Student: The target is a YopX family protein from Brevibacillus: MLEIKFQLWDEIRKQMWTWEQLIALESNTGRKQFLYQAIVGPPKKRILRIYTGLKDRNGMEIYEGDIVPLVGLPITPEEIKAVVVYDTTKGRFLLSPVNCYLQNAGSGSWTGFDLQQAKFGKGVIGNIYENPDLLQVGGK

The starting nanobody, numbered sequentially along its chain, is: QVQLQESGGGLVQPGGSLRLSCAASGDVDSIDDVGWYRQSPGKQRELVATIAGDVVVIHVYSVKGRFTISRENAKNAWYLQMNSLKPEDTGVYYCHAVTDDAEESWGQGTQVTVSS

In silico complex, binder last:
């Protein structure tokens, strides 16, 4: 069964709201609807992150914008870092290497690997919101 | 527009308590959430606690279990209860409101000084 969950990144306060907190808000406030406003309201600095439905090898839920290391690739013995993105032209999640992510952000069409590759490395190491330093490639 | 005014700061000995208040006026029904920030001498302003509805988040590890944030039933005031105060809690405390249109309002700040 597909679990439908979100997290919400607040750019104003640099605060991540967990799914459990968002559910408590919807249950308790009656008239303030963070999820509704993030989806249908005017452009705001509240960014929804969709749960992919996949957990990493450590049981951590993988969300859009998460950063995972990839291993076992034919191109190098070093780990490469990838960002979990949703490709709107293909209708699926991908793992976009950080260099590809940085070059192509905002187009809606991504270069990357199958999301299942996230299950074979050491798991989620951060996300693009809380850990922007992980997007640095070769000291750039 | 929303206007904020802090109060309740002052001088207190280590181990003491203070209750800071944030009174809002203007378009108060537009406020989505409130945060308390503090700025210690020589440091950048930091987010201490957030409240939206009944959901509270404490952001500073050293104040967990000592500080709580709450809202008065009249919905025009928010409080930061600070217990077991330490000298490192010294600073100017600011109330910050964010509206449903993502507009920000800041109070002028209230000084908290913890010293023997």
């Amino acid at each position: 069964m597909l679990e439908i969950k979100f997290q919400l990144w607040d750019e104003i306060r640099k605060q991540m709201w967990t799914w459990e907190q968002l559910i408590a808000l919807e249950s308790n406030t009656g008239r303030k609807q963070f999820l509704y406003q993030a989806i249908v309201g005017p452009p705001k600095k509240r960014i929804l992150r969709i749960y992919t439905g996949l957990k990493d090898r450590n049981g951590m839920e993988i969300y859009e914008g998460d950063i995972v290391p990839l291993v076992g690739l034919p191109i190098t013995p070093e780990e490469i870092k990838a960002v979990v993105v949703y490709d709107t032209t293909k209708g699926r999640f991908l793992l976009s290497p950080v260099n590809c992510y940085l070059q192509n952000a905002g187009s809606g069409s991504w270069t990357g690997f199958d999301l299942q590759q996230a299950k074979f490395g050491k798991g989620v190491i951060g996300n693009i919101y809380e850990n922007p330093d992980l997007l640095q490639v070769g000291g750039k | 527009q929303v206007q904020l005014q802090e109060s309740g700061g002052g001088l207190v000995q280590p181990g003491g308590s203070l209750r800071l208040s944030c009174a809002a006026s203007g378009d108060v029904d537009s406020i989505d959430d409130v945060g308390w920030y503090r700025q210690s001498p020589g440091k950048q302003r930091e987010l201490v606690a957030t409240i939206a509805g009944d959901v509270v988040v404490i952001h500073v590890y050293s104040v967990k279990g000592r500080f709580t944030i709450s809202r008065e039933n009249a919905k025009n005031a928010w409080y930061l209860q600070m217990n077991s105060l330490k000298p490192e809690d010294t600073g100017v405390y600011y109330c910050h409101a964010v509206t449903d249109d993502a507009e920000e309002s800041w109070g002028q700040g209230t000084q908290v000084t913890v010293s023997s």

Tutor: Every structure and change in binding here is predicted, not measured.

Student: I claim that Ala52 to Asp with Ala102 to Ser improves on the starting nanobody. Agree or disagree?

Tutor: Disagree; predicted binding is worse, so the start remains our baseline. In CDR2, Ala52 rests against target Trp17, a contact Asp loses. A charge probably suits that aromatic surface poorly, though Ser102 may contribute.

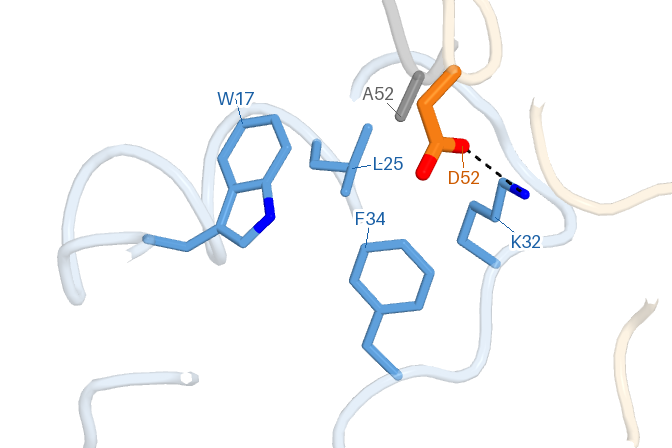
Ala52 to Asp near target Trp17 and Phe34, with the old side chain gray, the new orange and target residues blue. In every panel, a dashed line is a polar contact in that particular model; the text counts only contacts that most of the models share.

Student: Should Asp32 to Phe with Ile58 to Asn be avoided?

Tutor: No, the pair boosts predicted binding and becomes the baseline. In CDR1, Phe32 gives up a salt bridge to target Arg46 but lies against target Gln33, Phe34, Gln37 and Arg46. That broader packing is the likelier cause, since position 58 makes no lasting contact either way.

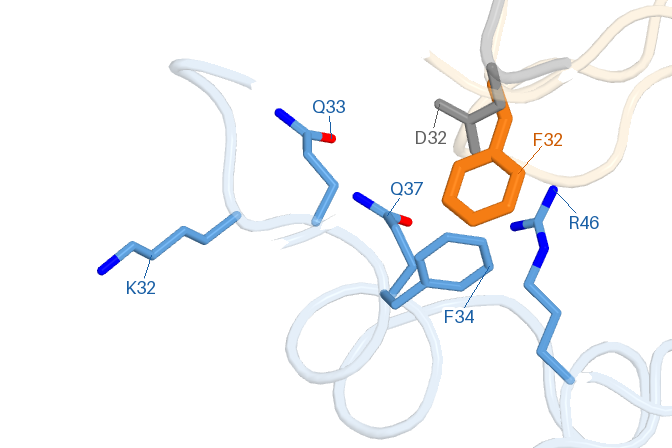
Asp32 to Phe near target Phe34, Gln37 and Arg46.

Student: Any benefit from Thr50 to Ser with Asp100 to Ser?

Tutor: No predicted benefit, no harm. Ser50 preserves the hydrogen bond to target Gln15. In CDR3, Ser100 swaps a salt bridge with target Arg31 for a hydrogen bond to target Gln37, perhaps an even trade. The baseline stays.

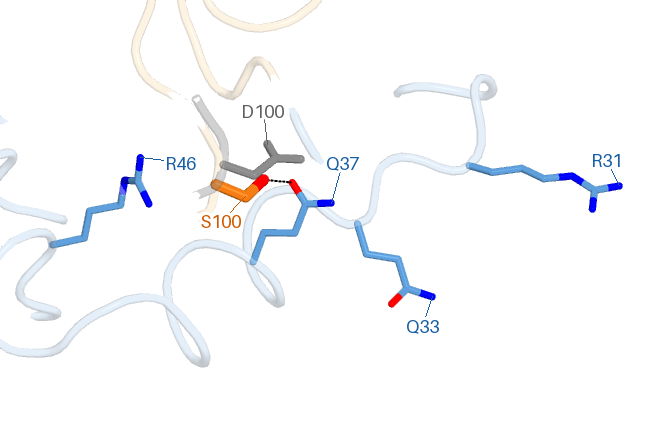
Asp100 to Ser near target Arg31 and Gln37.

Student: Suppose I say Asp29 to Phe with Phe32 to Asp beats the baseline.

Tutor: I disagree; computed binding is worse. Asp32 recovers the salt bridge to target Arg46, but the binder's Thr99 and Asp100 lose backbone hydrogen bonds to it. Position 29 only grazes the target, so losing Phe32 probably matters more.

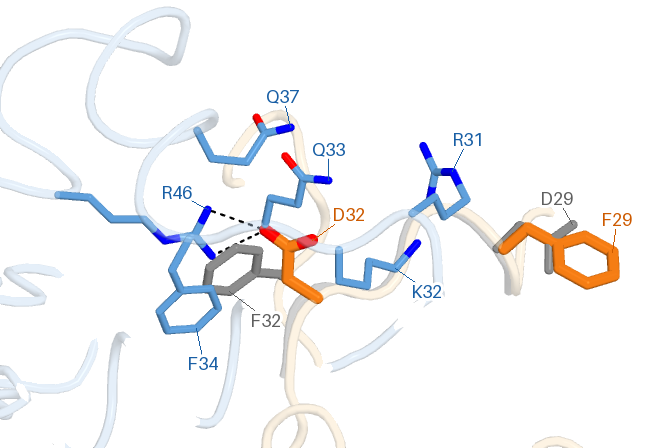
Phe32 to Asp and Asp29 to Phe near target Arg31, Phe34 and Arg46.

Student: Should I avoid Asp29 to Phe with Asp101 to Gly?

Tutor: Not necessarily; the prediction is neutral, and neither is kept. Phe29 adds a backbone hydrogen bond to target Arg31, but neither new residue packs appreciably.

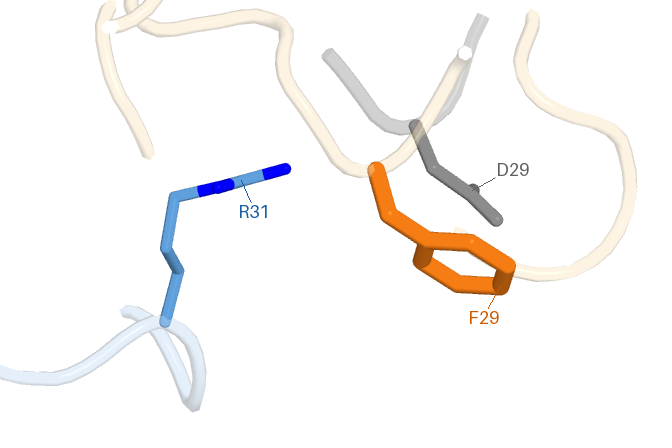
Asp29 to Phe near target Arg31.

Student: Does binding gain from Phe32 to Asp with Asp33 to Ser?

Tutor: It is predicted to be about equal, so the baseline stands. Asp32 again trades packing for a salt bridge. Ser33 hydrogen-bonds to target Arg13 in place of a salt bridge, and removes a negative charge near target Asp10. That relief may offset losing Phe32.

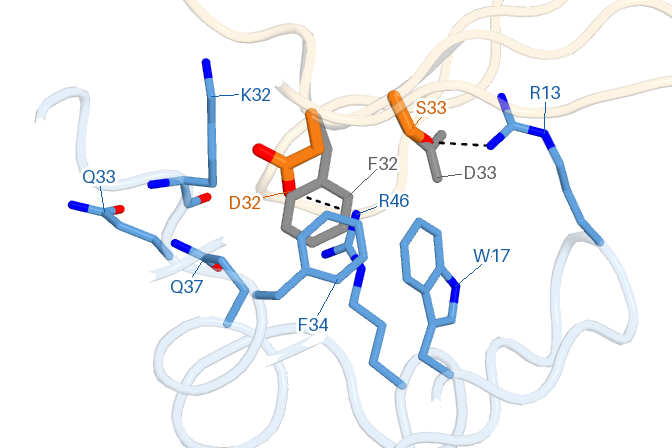
Phe32 to Asp and Asp33 to Ser near target Arg13, Phe34 and Arg46.

Student: Val34 to Ile with Ala52 to Met makes a better binder. Agree?

Tutor: Agreed, as predicted, and both join the baseline. Met52 keeps alanine's contacts with target Trp17 and Phe34 and also reaches target Leu25, plausibly filling that hydrophobic patch better. Ile34, like valine, only brushes target Arg13.

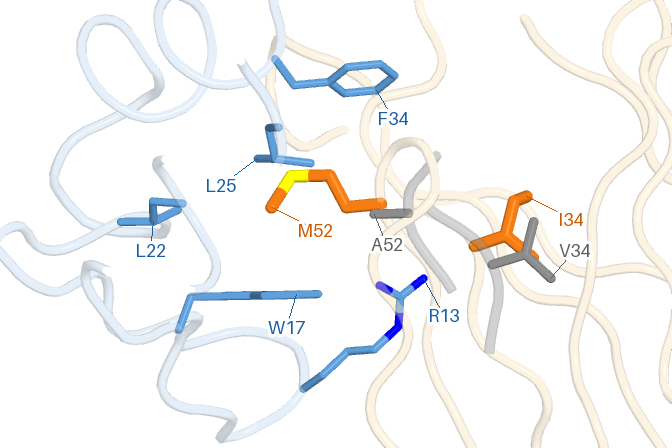
Ala52 to Met and Val34 to Ile near target Arg13, Trp17 and Leu25.

Student: Is Phe32 to Asp with Met52 to Leu one to avoid?

Tutor: Yes, predicted binding drops sharply. Leu52 touches the same residues as methionine, but Asp32 leaves target Gln37 and Ala38, and the binder shifts. New salt bridges to target Arg31 and Arg46 apparently cannot compensate.

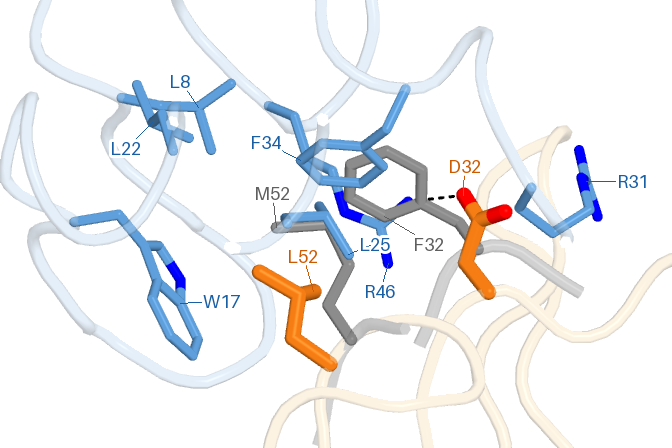
Phe32 to Asp and Met52 to Leu near target Trp17, Arg31 and Arg46.

Student: Any benefit from Gly35 to Asp with Val57 to Phe?

Tutor: None; they are a large predicted liability. Asp35 forms a salt bridge with target Arg13 and Phe57 reaches target Gln21 and Leu25, yet the binder's Phe32 loses target Ala38 and Arg46. The added bulk may disturb the fit.

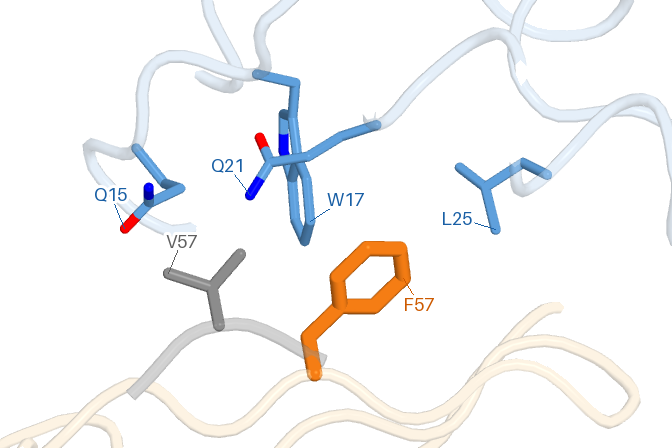
Val57 to Phe near target Trp17, Gln21 and Leu25.

Student: My claim is that Asp33 to Glu with His59 to Asn improves binding.

Tutor: I disagree; it is predicted to be far worse. The original residues bond with target Arg13 and Gln15, respectively. The variant cannot be placed reliably on the target, so contacts cannot explain the loss.

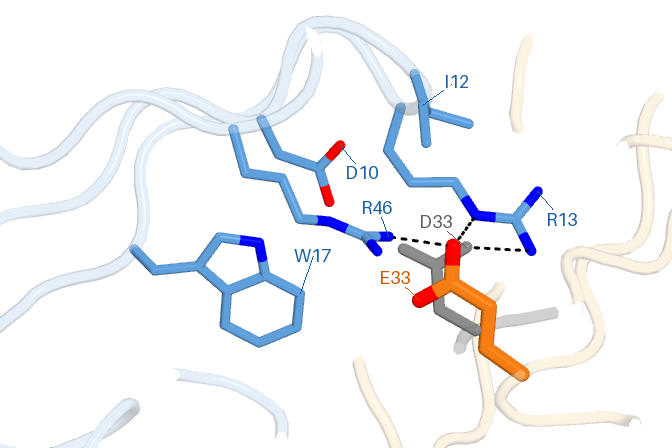
Asp33 to Glu with target Asp10 and Arg13.

Student: Should Ile31 to Phe with Gly53 to Glu be avoided?

Tutor: Yes, modelled binding falls steeply. Both new residues bond with target Arg31, but the binder shifts and its Phe32 leaves target Gln37 and Ala38. Either larger side chain might force that movement.

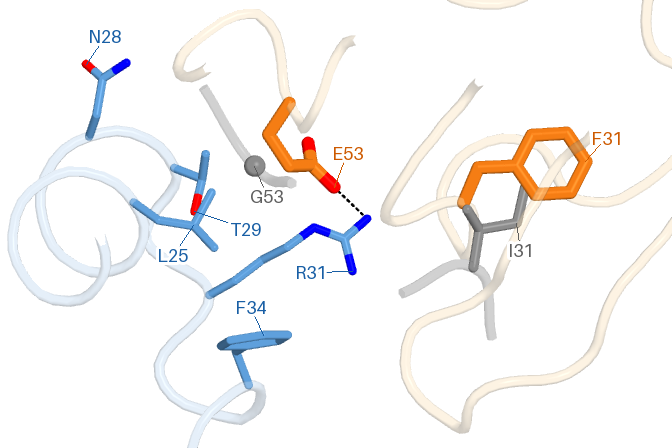
Gly53 to Glu and Ile31 to Phe near target Leu25 and Arg31.

Student: Is anything gained by Phe32 to Glu with Thr50 to Tyr?

Tutor: Nothing; expected binding is much weaker. Glu32 touches target Lys32 and Phe34 instead of Gln37, Ala38 and Arg46, while Tyr50 loses threonine's hydrogen bond to target Gln15. Both could hurt.

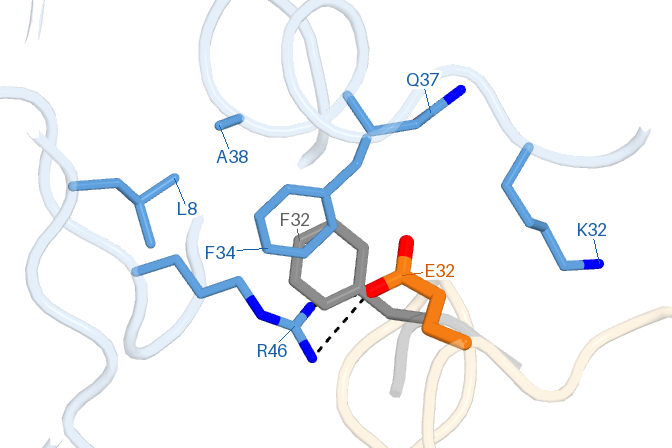
Phe32 to Glu near target Phe34, Gln37 and Ala38.

Student: Phe32 to Leu with Ala102 to Met beats the baseline. Agree or disagree?

Tutor: Disagree; the prediction is far worse. Met102 extends CDR3's packing to target Gln37 and Arg46, but Leu32 hardly reaches them. Being hydrophobic may not suffice at position 32.

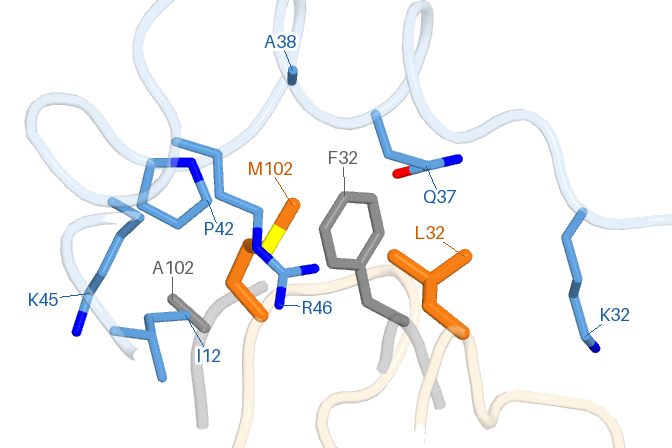
Ala102 to Met and Phe32 to Leu near target Gln37, Pro42 and Arg46.

Student: Should I steer clear of Asp54 to Gly with Val57 to Thr?

Tutor: No, predicted binding improves, and this becomes the baseline. Neither new residue makes much contact, but their CDR2 neighbours rearrange: Gly53 gains a backbone hydrogen bond to target Asn28, and Val56 replaces Val55 against target Trp17. Glycine's flexibility may let the loop resettle.

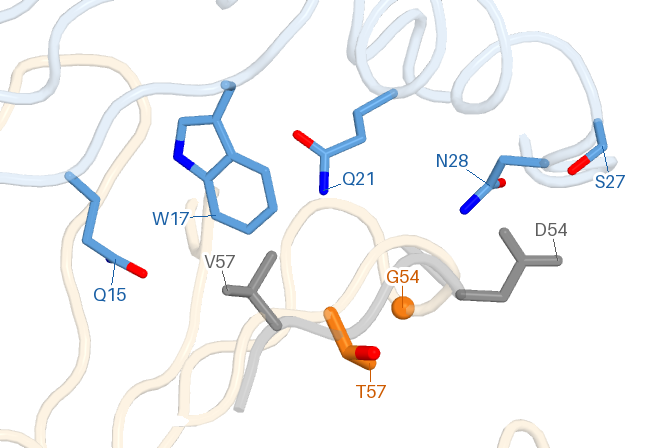
Val57 to Thr and Asp54 to Gly near target Trp17 and Asn28.

Student: Any benefit from Phe32 to Ser with Asp33 to Leu?

Tutor: None; computed binding is much worse. Both positions leave their former partners, and the binder docks differently, by target Phe113. This suggests the old pair helps hold it in place.

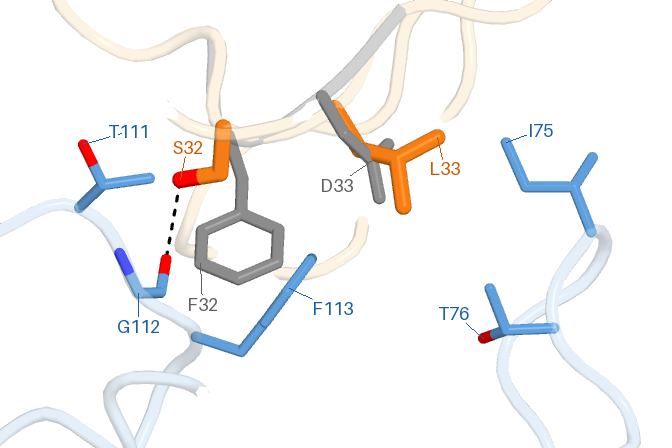
Phe32 to Ser and Asp33 to Leu near target Ile75 and Phe113, with the old binder laid onto the new pose.

Student: Would you agree that Asp33 to Val with Thr99 to Gly binds better?

Tutor: No, it is predicted to bind far worse. Valine cannot reproduce Asp33's salt bridge to target Arg13, and glycine might loosen the backbone that bonds to target Arg46. Without a trustworthy structure, that remains conjecture.

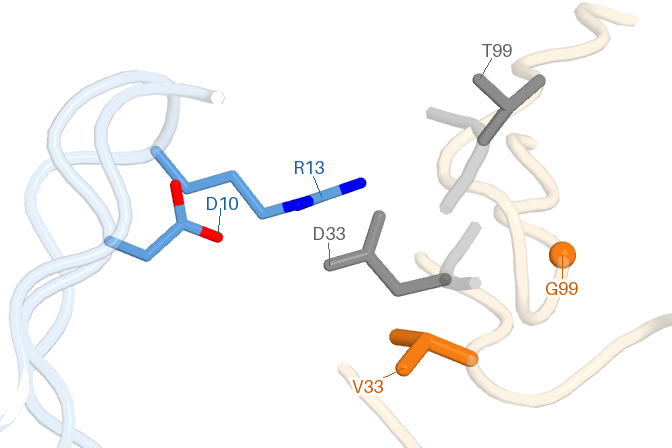
Asp33 to Val and Thr99 to Gly with target Asp10 and Arg13.

Student: Should Asp33 to Gln with His96 to Gln be avoided?

Tutor: Yes, expected binding drops greatly. Both original residues hold target Arg13, so that grip may be lost, but this trial also yields no dependable placement.

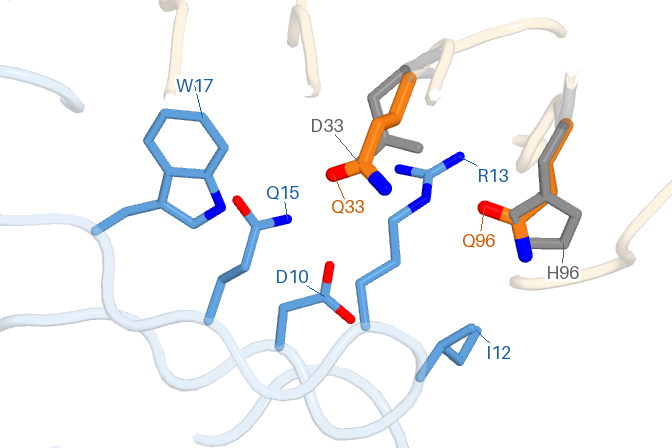
Asp33 to Gln and His96 to Gln near target Asp10 and Arg13, with the variant laid onto the earlier pose.

Student: Does Ser30 to Asp with Asp100 to Phe bring a benefit?

Tutor: No, the pair is a predicted liability. Phe100 packs more widely but forfeits the salt bridge to target Lys32, and binder residues 29 to 31 lose their backbone hydrogen bonds to that lysine. Those losses probably outweigh the packing.

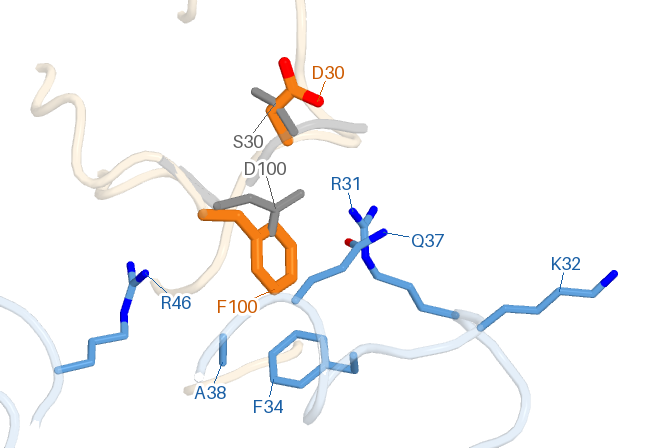
Asp100 to Phe and Ser30 to Asp near target Lys32, Phe34 and Gln37.

Student: Which design is best overall?

Tutor: The one carrying Phe32, Ile34, Met52, Gly54, Thr57 and Asn58, predicted to bind far better than the start, with a confidently modelled interface: QVQLQESGGGLVQPGGSLRLSCAASGDVDSIFDIGWYRQSPGKQRELVATIMGGVVTNHVYSVKGRFTISRENAKNAWYLQMNSLKPEDTGVYYCHAVTDDAEESWGQGTQVTVSS

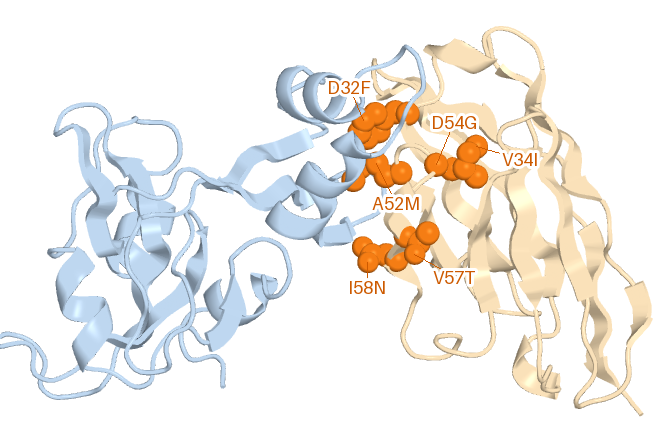
The final complex, with the target pale blue, the binder pale orange and side chains that differ from the start as orange spheres.

Student: What does this target want from a binder?

Tutor: The substitutions come in pairs, so individual preferences are inferred. The predictions favor aromatic Phe32 against target Phe34, Gln37, Ala38 and Arg46. They also favor hydrophobic Met52 and Val56 on target Trp17 and Leu25, in a CDR2 with a flexible Gly54.

Around those sit polar contacts: the binder's Asp33 and His96 hold target Arg13, its Thr50 bonds to target Gln15, and its CDR1 backbone and Asp100 engage target Lys32. Position 33 seems to suit a short polar side chain, Asp or Ser; variants with Glu, Gln, Val or Leu all fare far worse.

The predictions generally disfavor replacing Phe32, putting Asp at 52 or crowding the glycines at 35 and 53. A new salt bridge is seldom worth the packing it displaces.